Interviewer: This site on MraZ, a transcriptional regulator from Bacteroidota, mixes charged side chains with hydrophobic ones. How does a nanobody cover such a surface without leaving buried charges unpaired?

The target sequence is: MAHFLGECECKLDTKGRMVLPASLKKQMPEVEREGLVINRGLESHLVIYPRKEWDRIMDELSKLNTFEKKTREFVRKFMRGATELSLDSANRVLIPKALLEYANIDAEVVLASQFNKIELWAKDVYDAQWDDEGDDFAALAEEVMGNLKRRGDE

The starting nanobody is: QVQLVESGGGLVQPGGSLRLSCVASGFSFSDYGVATIGWFRQAPGKEREGLSLIFASRGGLTSYSDSVKGRFTISRDNAKNTVYLQMNSLKPEDTAVYYCVANLATEAGDGEYWGQGTQVTVSS

Structure prediction before any mutation:
């Protein structure tokens, strides 16, 4: 099954509000009723989850052995700064200032789809990830696709 | 300032019951950044042992260690900012200091917070 990744460029207004792109809103039919959750990503980005996806992740975390200290530490760090987002009448969401600062976001962002979640990046940070690795990506693609052909050509 | 204060410990005979309380101050269990709250214990000369936790997110999902499952019940009262541990069918091996523990990622507190503990002694 093929997965397609979509990117959207958006701008924040001076209050930190962003219009949810129609292409993404269509992929989240319950978003007006249920809202979204945003938290910190593992790198210099933010992650937006549909509410049902966030709840599914919380349910999975509740099954971990939280009597282990490292597991409790992970759960706490994962939840740190997580914030509920609601669409206003203009289909905008307000991104908390502390999260914008974490991701070094001023006004221009890229929304990058990843399966059941959306990454939110400062545009210059997102674009810079590809500048020095263009040739490395071609080599990586040959290596990965070569491995897939050796394993899966039948 | 985040504080957790346990109460309800004491001396009890085998087969008896106790109810521990933990009153939290400096944060609310309703705060979004409350990850877990619950109970650990430490018997003399032993490592701290987890007993029960509530995920303070949606639904308040609970977990129990195998050593206490079926005998201990965790609950909370958000209006009183209090978590409880109902301990039934107590055994001498339940003798320990019982600690309330909160794992927070809030502005009031970011980290793991422990109460001072309450002694429970199960002896005939």

Designer: We can compare mutants, each against the current lead. Every structure and binding effect here is a prediction model's presumably sensible guess, and nothing is measured.

Interviewer: Take Y32N+L104I. What do those binder residues touch on the target?

Designer: Tyr32 in CDR1 rests on target Ala82, and Leu104 in CDR3 grazes target Arg76. The mutant is a comparable predicted binder, so the start remains the current lead. Asn32 only brushes target Met79, Ala82 and Thr83, and Ile104 stays peripheral, suggesting that the tyrosine contributes little.

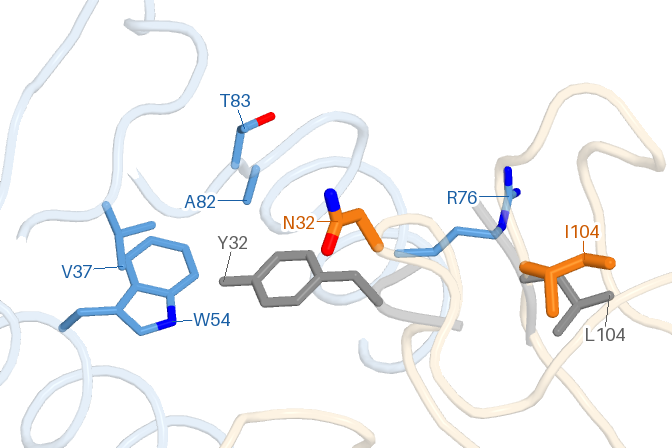
Y32N+L104I near target Arg76, Ala82 and Thr83, with old side chains gray, new ones orange and target residues blue. The close-ups each come from a single predicted structure, whose polar contacts are dashed; the discussion ignores those that don't recur across predictions.

Interviewer: What about R58Y+G111D?

Designer: Arg58 in CDR2 forms a salt bridge with target Asp55, close to the like-charged Arg51, while binder Gly111 skims target Arg76. This is a poorer predicted binder. It has no reliable pose, so the cause is unclear.

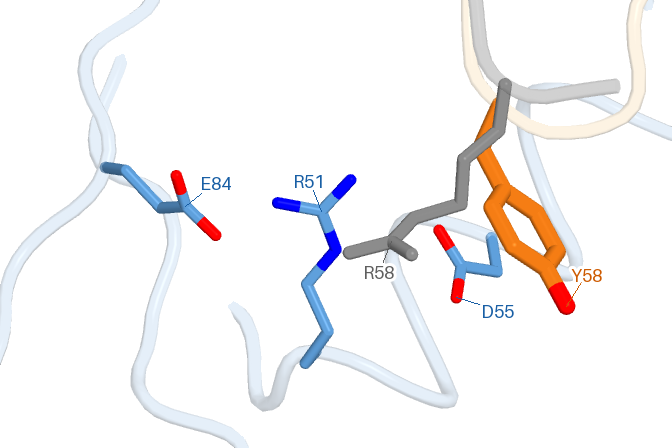
R58Y laid onto the earlier pose, beside target Arg51, Asp55 and Glu84.

Interviewer: And V34L+R58D?

Designer: Binder Val34 lightly touches target Met79, and Arg58 pairs with target Asp55. Predicted binding is about unchanged, and the current lead stays. Leu34 remains marginal, Asp58 faces a like charge in Asp55, and binder Asn103 loses its hydrogen bond to the target's Arg72 backbone. Relieving repulsion from target Arg51 may offset those costs.

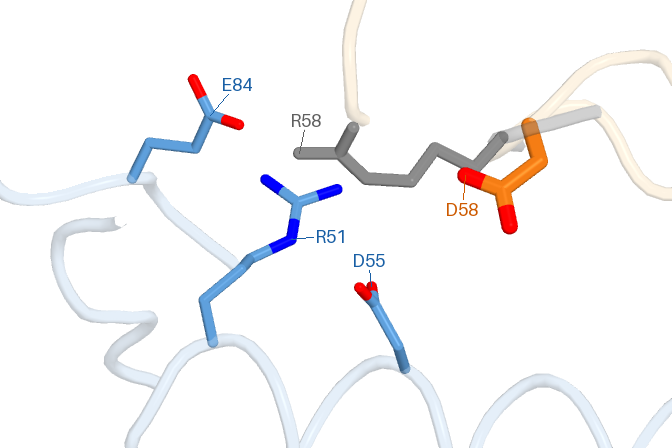
R58D beside target Arg51, Asp55 and Glu84.

Interviewer: How does L104K+A105V fare?

Designer: In CDR3, Leu104 grazes target Arg76 and Ala105 lies against target Arg80. The pair gives a poorer predicted binder, with no dependable pose. Lysine may be repelled by the arginines, or valine may crowd the loop.

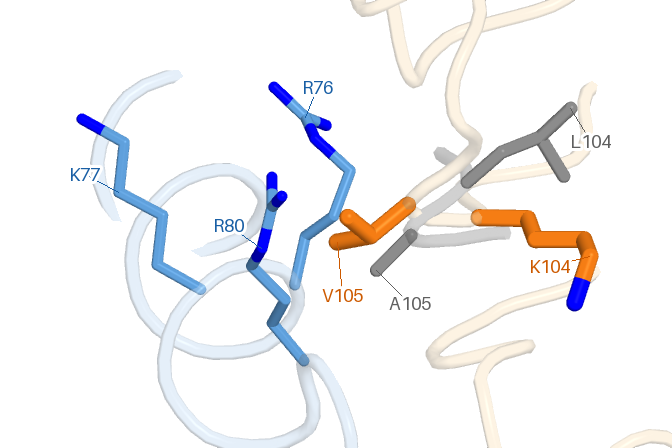
L104K+A105V near target Arg76, Lys77 and Arg80.

Interviewer: What happens with Y32F+L104F?

Designer: Tyr32 sits on target Ala82, with Leu104 at the fringe of target Arg76. This mutant is a better predicted binder and becomes the current lead. Phe32 nestles among target Val37, Trp54, Ala82, Thr83 and Glu84, while Phe104 remains peripheral. Losing the hydroxyl plausibly lets the ring settle into this partly hydrophobic patch, though neither substitution is tested alone.

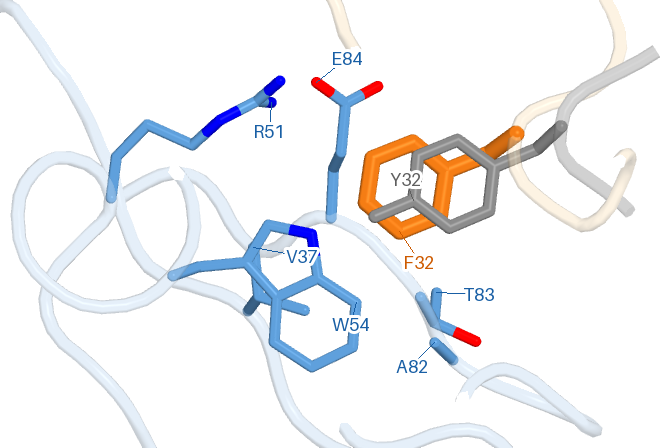
Y32F among target Val37, Trp54, Ala82, Thr83 and Glu84.

Interviewer: And A35V+L61R+F104L?

Designer: Ala35 in CDR1 hardly reaches target Val75, Arg76 and Met79. Binder Leu61 in CDR2 contacts target Ser62, and Phe104 grazes Arg76. The result is a better predicted binder, and all three carry forward. Val35 now presses against those three helix residues, probably filling a gap. Arg61 adds a salt bridge to target Asp59 and a hydrogen bond to Ser62, so the credit may be shared.

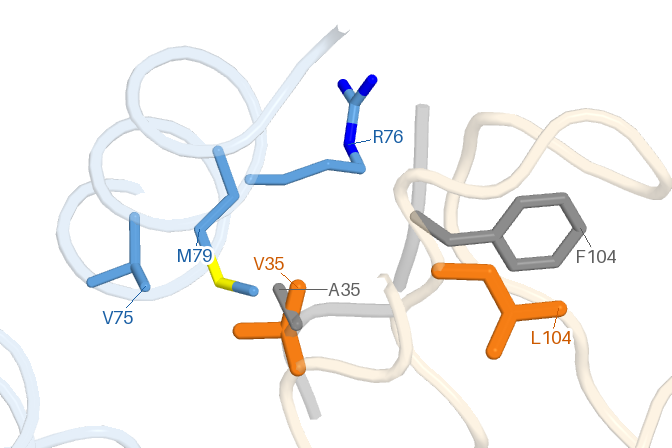
A35V+F104L beside target Val75, Arg76 and Met79.

Interviewer: What does F55V+R58Q do?

Designer: Phe55 in CDR2 covers target Met58, Leu61, Ser62 and Val75, and binder Arg58 pairs with target Asp55. The mutant is a poorer predicted binder. Val55 reaches only Ser62, and Gln58 touches Asp55 without a salt bridge. Valine seems too short for this hydrophobic surface, although the lost charge could also matter.

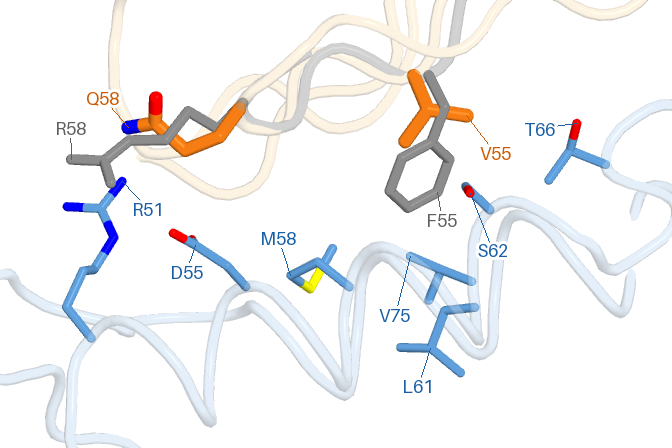
F55V+R58Q with target Asp55, Met58, Leu61, Ser62 and Val75.

Interviewer: How about V35W+E112Y?

Designer: Val35 fits against target Val75, Arg76 and Met79, while Glu112 in CDR3 forms a salt bridge with target Arg72. This is a far poorer predicted binder, and its placement is uncertain. Tryptophan probably overfills a space that suits valine, and tyrosine cannot supply the negative charge.

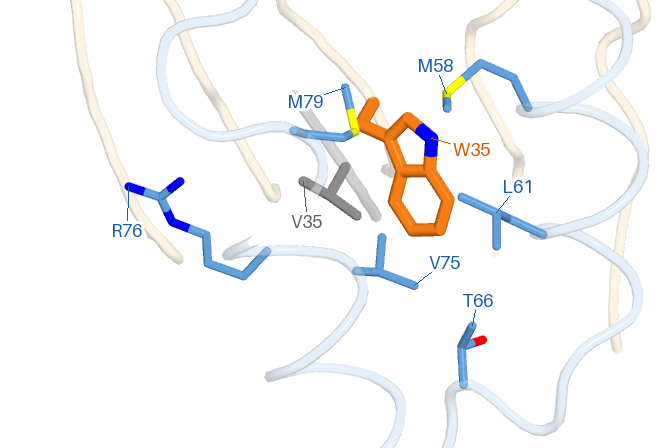
V35W near target Val75, Arg76 and Met79.

Interviewer: What of R61L+N103D+A105S?

Designer: Arg61 bonds with target Asp59 and Ser62. In CDR3, Asn103 hydrogen-bonds to target Arg76 and the Arg72 backbone, and Ala105 rests on target Arg76 and Met79. Together they make a poorer predicted binder. Leu61 loses the polar bonds, though Asp103 gains salt bridges to Arg72 and Arg76, and Ser105 hydrogen-bonds to the target backbone at Arg76 and Arg80. The new bonds may not repay the cost of stripping water from these groups.

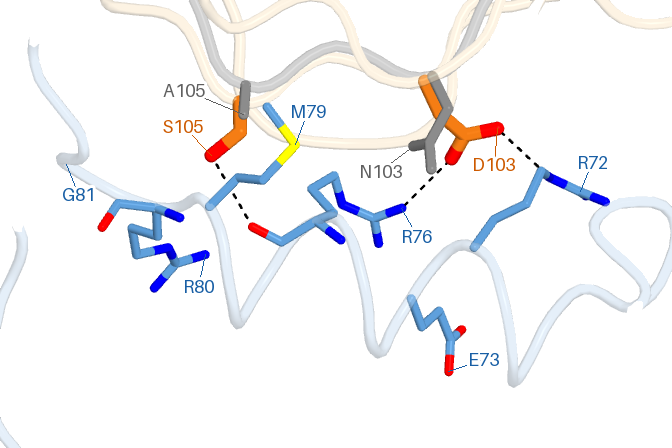
N103D+A105S with target Arg72, Arg76, Met79 and Arg80.

Interviewer: And L104I+G109A?

Designer: Leu104 only skims target Arg76, and Gly109, also in CDR3, has no lasting target contact. The mutant is a better predicted binder and takes over as the current lead. Neither new side chain adds contact. Elsewhere, binder Ala105 gains a backbone-to-backbone hydrogen bond with target Gly81, and binder Glu107 a salt bridge with target Arg40. Branching near the backbone and replacing a flexible glycine may steady a favorable loop shape.

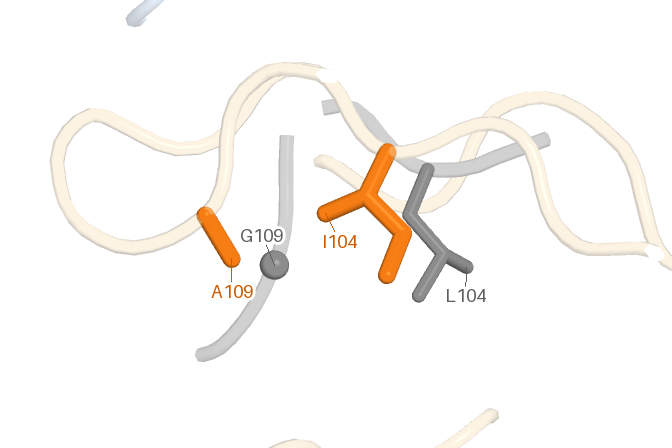
L104I+G109A, with no target residue close enough to be drawn.

Interviewer: What comes of R61Y+A105S?

Designer: In this lead, Arg61 simply leans on target Ser62, while Ala105 touches target Arg76 and Met79 and bonds to Gly81. A far poorer predicted binder results. Tyr61 still meets Ser62, but Ser105 trades the Gly81 bond for bonds to the target backbone at Arg76 and Arg80. Binder Glu107 and Asp110 lose some packing, hinting that CDR3 shifts.

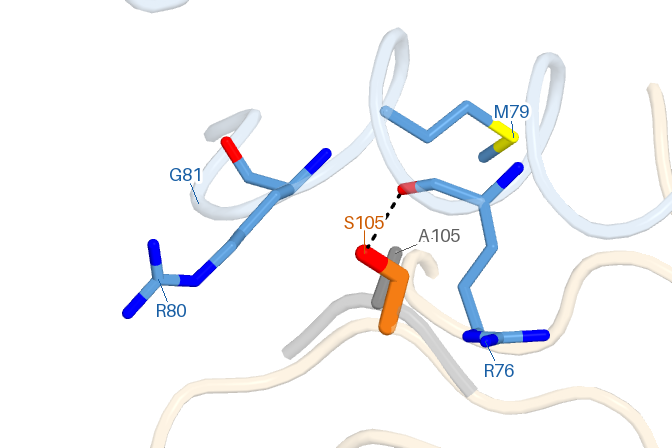
A105S beside target Arg76, Met79, Arg80 and Gly81.

Interviewer: How does F32L+E112D compare?

Designer: Phe32 occupies the patch around target Val37 and Trp54, and Glu112 pairs with target Arg72. It is a poorer predicted binder. Leu32 no longer reaches target Glu84. Asp112 keeps the salt bridge, but the binder's framework Phe40 loses contact with Arg72. Shorter side chains may fit less well even when their chemistry is similar.

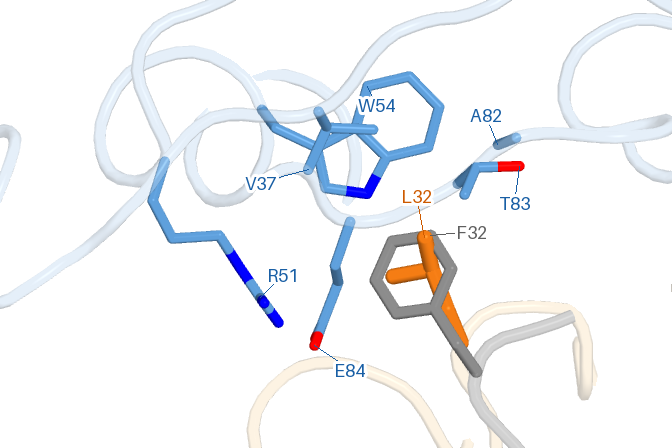
F32L among target Val37, Trp54, Ala82, Thr83 and Glu84.

Interviewer: And A105V+E112L?

Designer: Ala105 lies on target Arg76 and Met79 and bonds to Gly81, while Glu112 balances target Arg72. This mutant is a far poorer predicted binder. Val105 adds contact with target Arg80 but loses the Gly81 bond, Leu112 cannot form a salt bridge, and binder Glu107 parts from target Arg40. Extra hydrophobic contact seems a poor trade for these polar links.

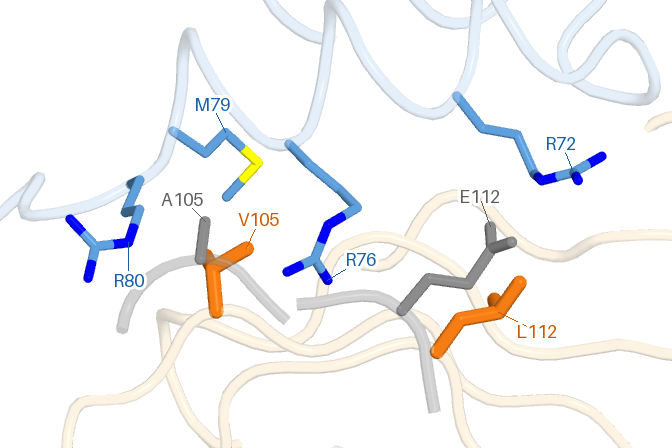
A105V+E112L with target Arg72, Arg76, Met79 and Arg80.

Interviewer: What about F32K+F55Q+I104W?

Designer: Phe32 covers the target's Val37 and Trp54 patch, Phe55 covers its Met58 and Leu61 patch, and Ile104 brushes its Arg76. The combination is a far poorer predicted binder, without a trustworthy pose. Polar side chains on both hydrophobic patches are a likely cause, though the bulky tryptophan may contribute.

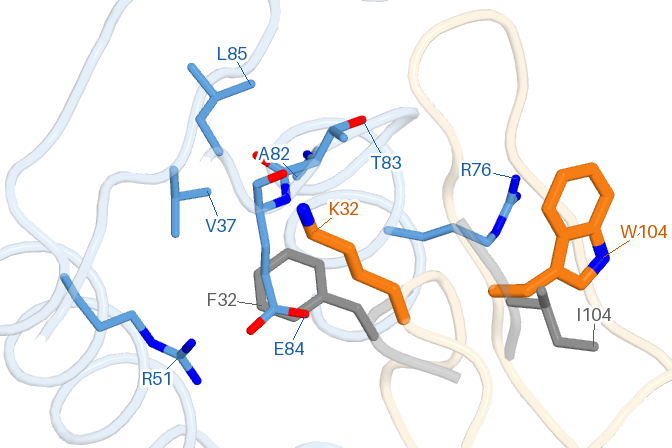
F32K+I104W laid onto the earlier pose, near target Val37, Arg76 and Ala82.

Interviewer: Where does A105S+D110S stand?

Designer: Ala105 holds its backbone bond to target Gly81, and Asp110 in CDR3 forms salt bridges with target Arg76 and Arg80. The mutant is a poorer predicted binder. Ser110 scarcely reaches Arg76, and Ser105 again bonds to the backbone of those arginines instead of Gly81. Either loss could be responsible.

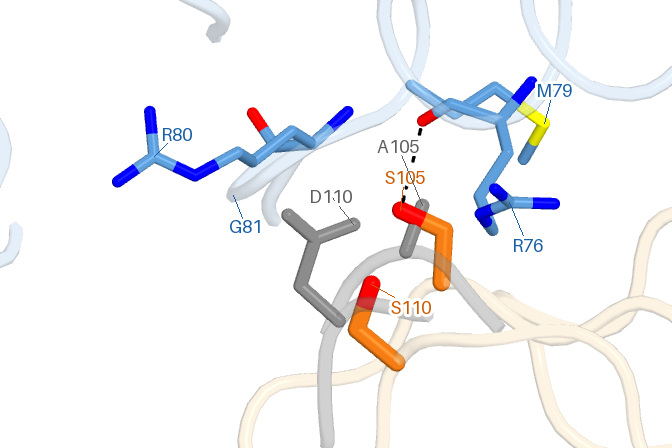
A105S+D110S with target Arg76, Met79, Arg80 and Gly81.

Interviewer: And F32W+A105S?

Designer: Phe32 contacts target Val37, Trp54 and Ala82 through Glu84, and Ala105 meets target Arg76, Met79 and Gly81. This pair yields a far poorer predicted binder. Trp32 reaches target Arg51 and hydrogen-bonds to the Ala82 backbone but leaves Thr83. Ser105 bonds to the Arg76 backbone while losing Met79 and Gly81. The larger ring may compound a disturbance from serine.

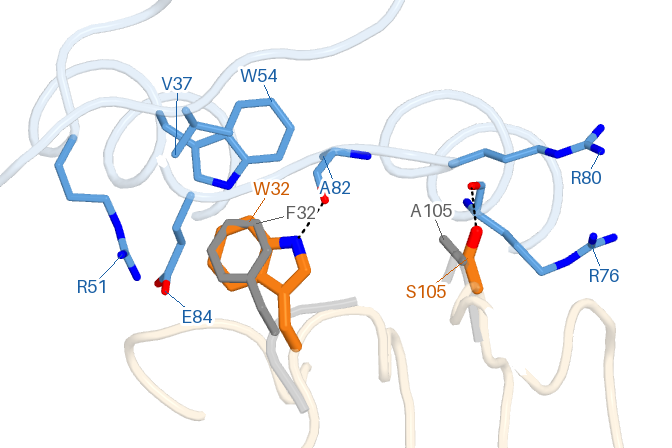
F32W+A105S near target Val37, Arg51, Trp54, Arg76 and Ala82.

Interviewer: What happens with R61L+A105S?

Designer: Arg61 touches target Ser62, and Ala105 sits against target Arg76 and Met79, bonded to Gly81. The mutant is a far poorer predicted binder. Binder Leu61 keeps the Ser62 contact, and Ser105 swaps the Gly81 bond for bonds to the target's Arg76 and Arg80 backbone. These modest contact changes do not explain so large a drop.

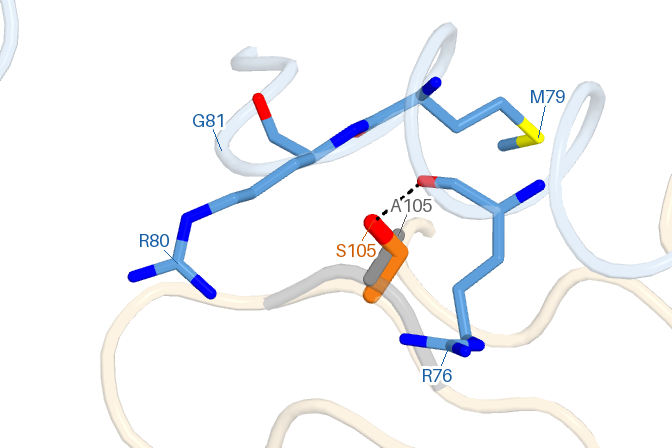
A105S against target Arg76, Met79, Arg80 and Gly81.

Interviewer: Which design comes out best overall?

Designer: The one carrying Y32F+A35V+L61R+L104I+G109A. It is a far better predicted binder than the start, with a confidently modelled interface.

Its sequence is: QVQLVESGGGLVQPGGSLRLSCVASGFSFSDFGVVTIGWFRQAPGKEREGLSLIFASRGGRTSYSDSVKGRFTISRDNAKNTVYLQMNSLKPEDTAVYYCVANIATEAADGEYWGQGTQVTVSS

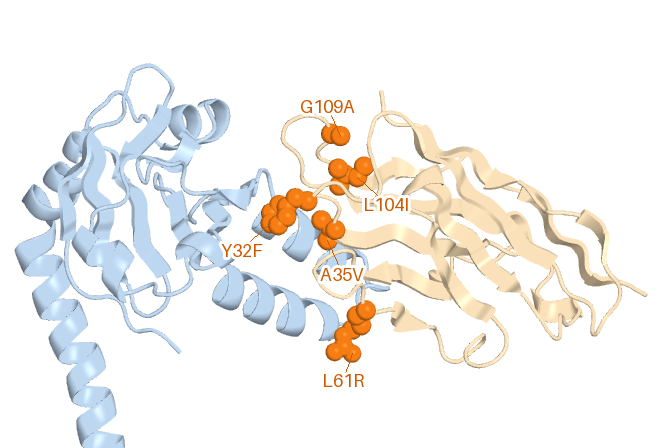
The whole final complex, with the target pale blue, the binder pale orange and side chains that differ from the start as orange spheres.

Interviewer: So what does this target want from a binder?

Designer: The predictions favor hydrophobic side chains of matching size: Phe32 by target Val37 and Trp54, Phe55 over target Met58 and Leu61, and a compact Val35 against target Val75 and Met79. They also favor an acidic CDR3, with Glu107 meeting target Arg40, Asp110 meeting Arg76 and Arg80, and Glu112 meeting Arg72. Binder Ala105 allows a backbone bond to target Gly81, perhaps helped by the loop's Ile104 and Ala109. Arginine appears preferable at binder position 61, while the salt bridge from position 58 looks dispensable.

Since the substitutions come in groups, individual roles are inferred. Still, the predictions argue against shrinking binder Phe55, putting tryptophan at 32 or 35, or removing the CDR3 acids. They also disfavor every mutant that replaces Ala105, even when the replacement makes new hydrogen bonds.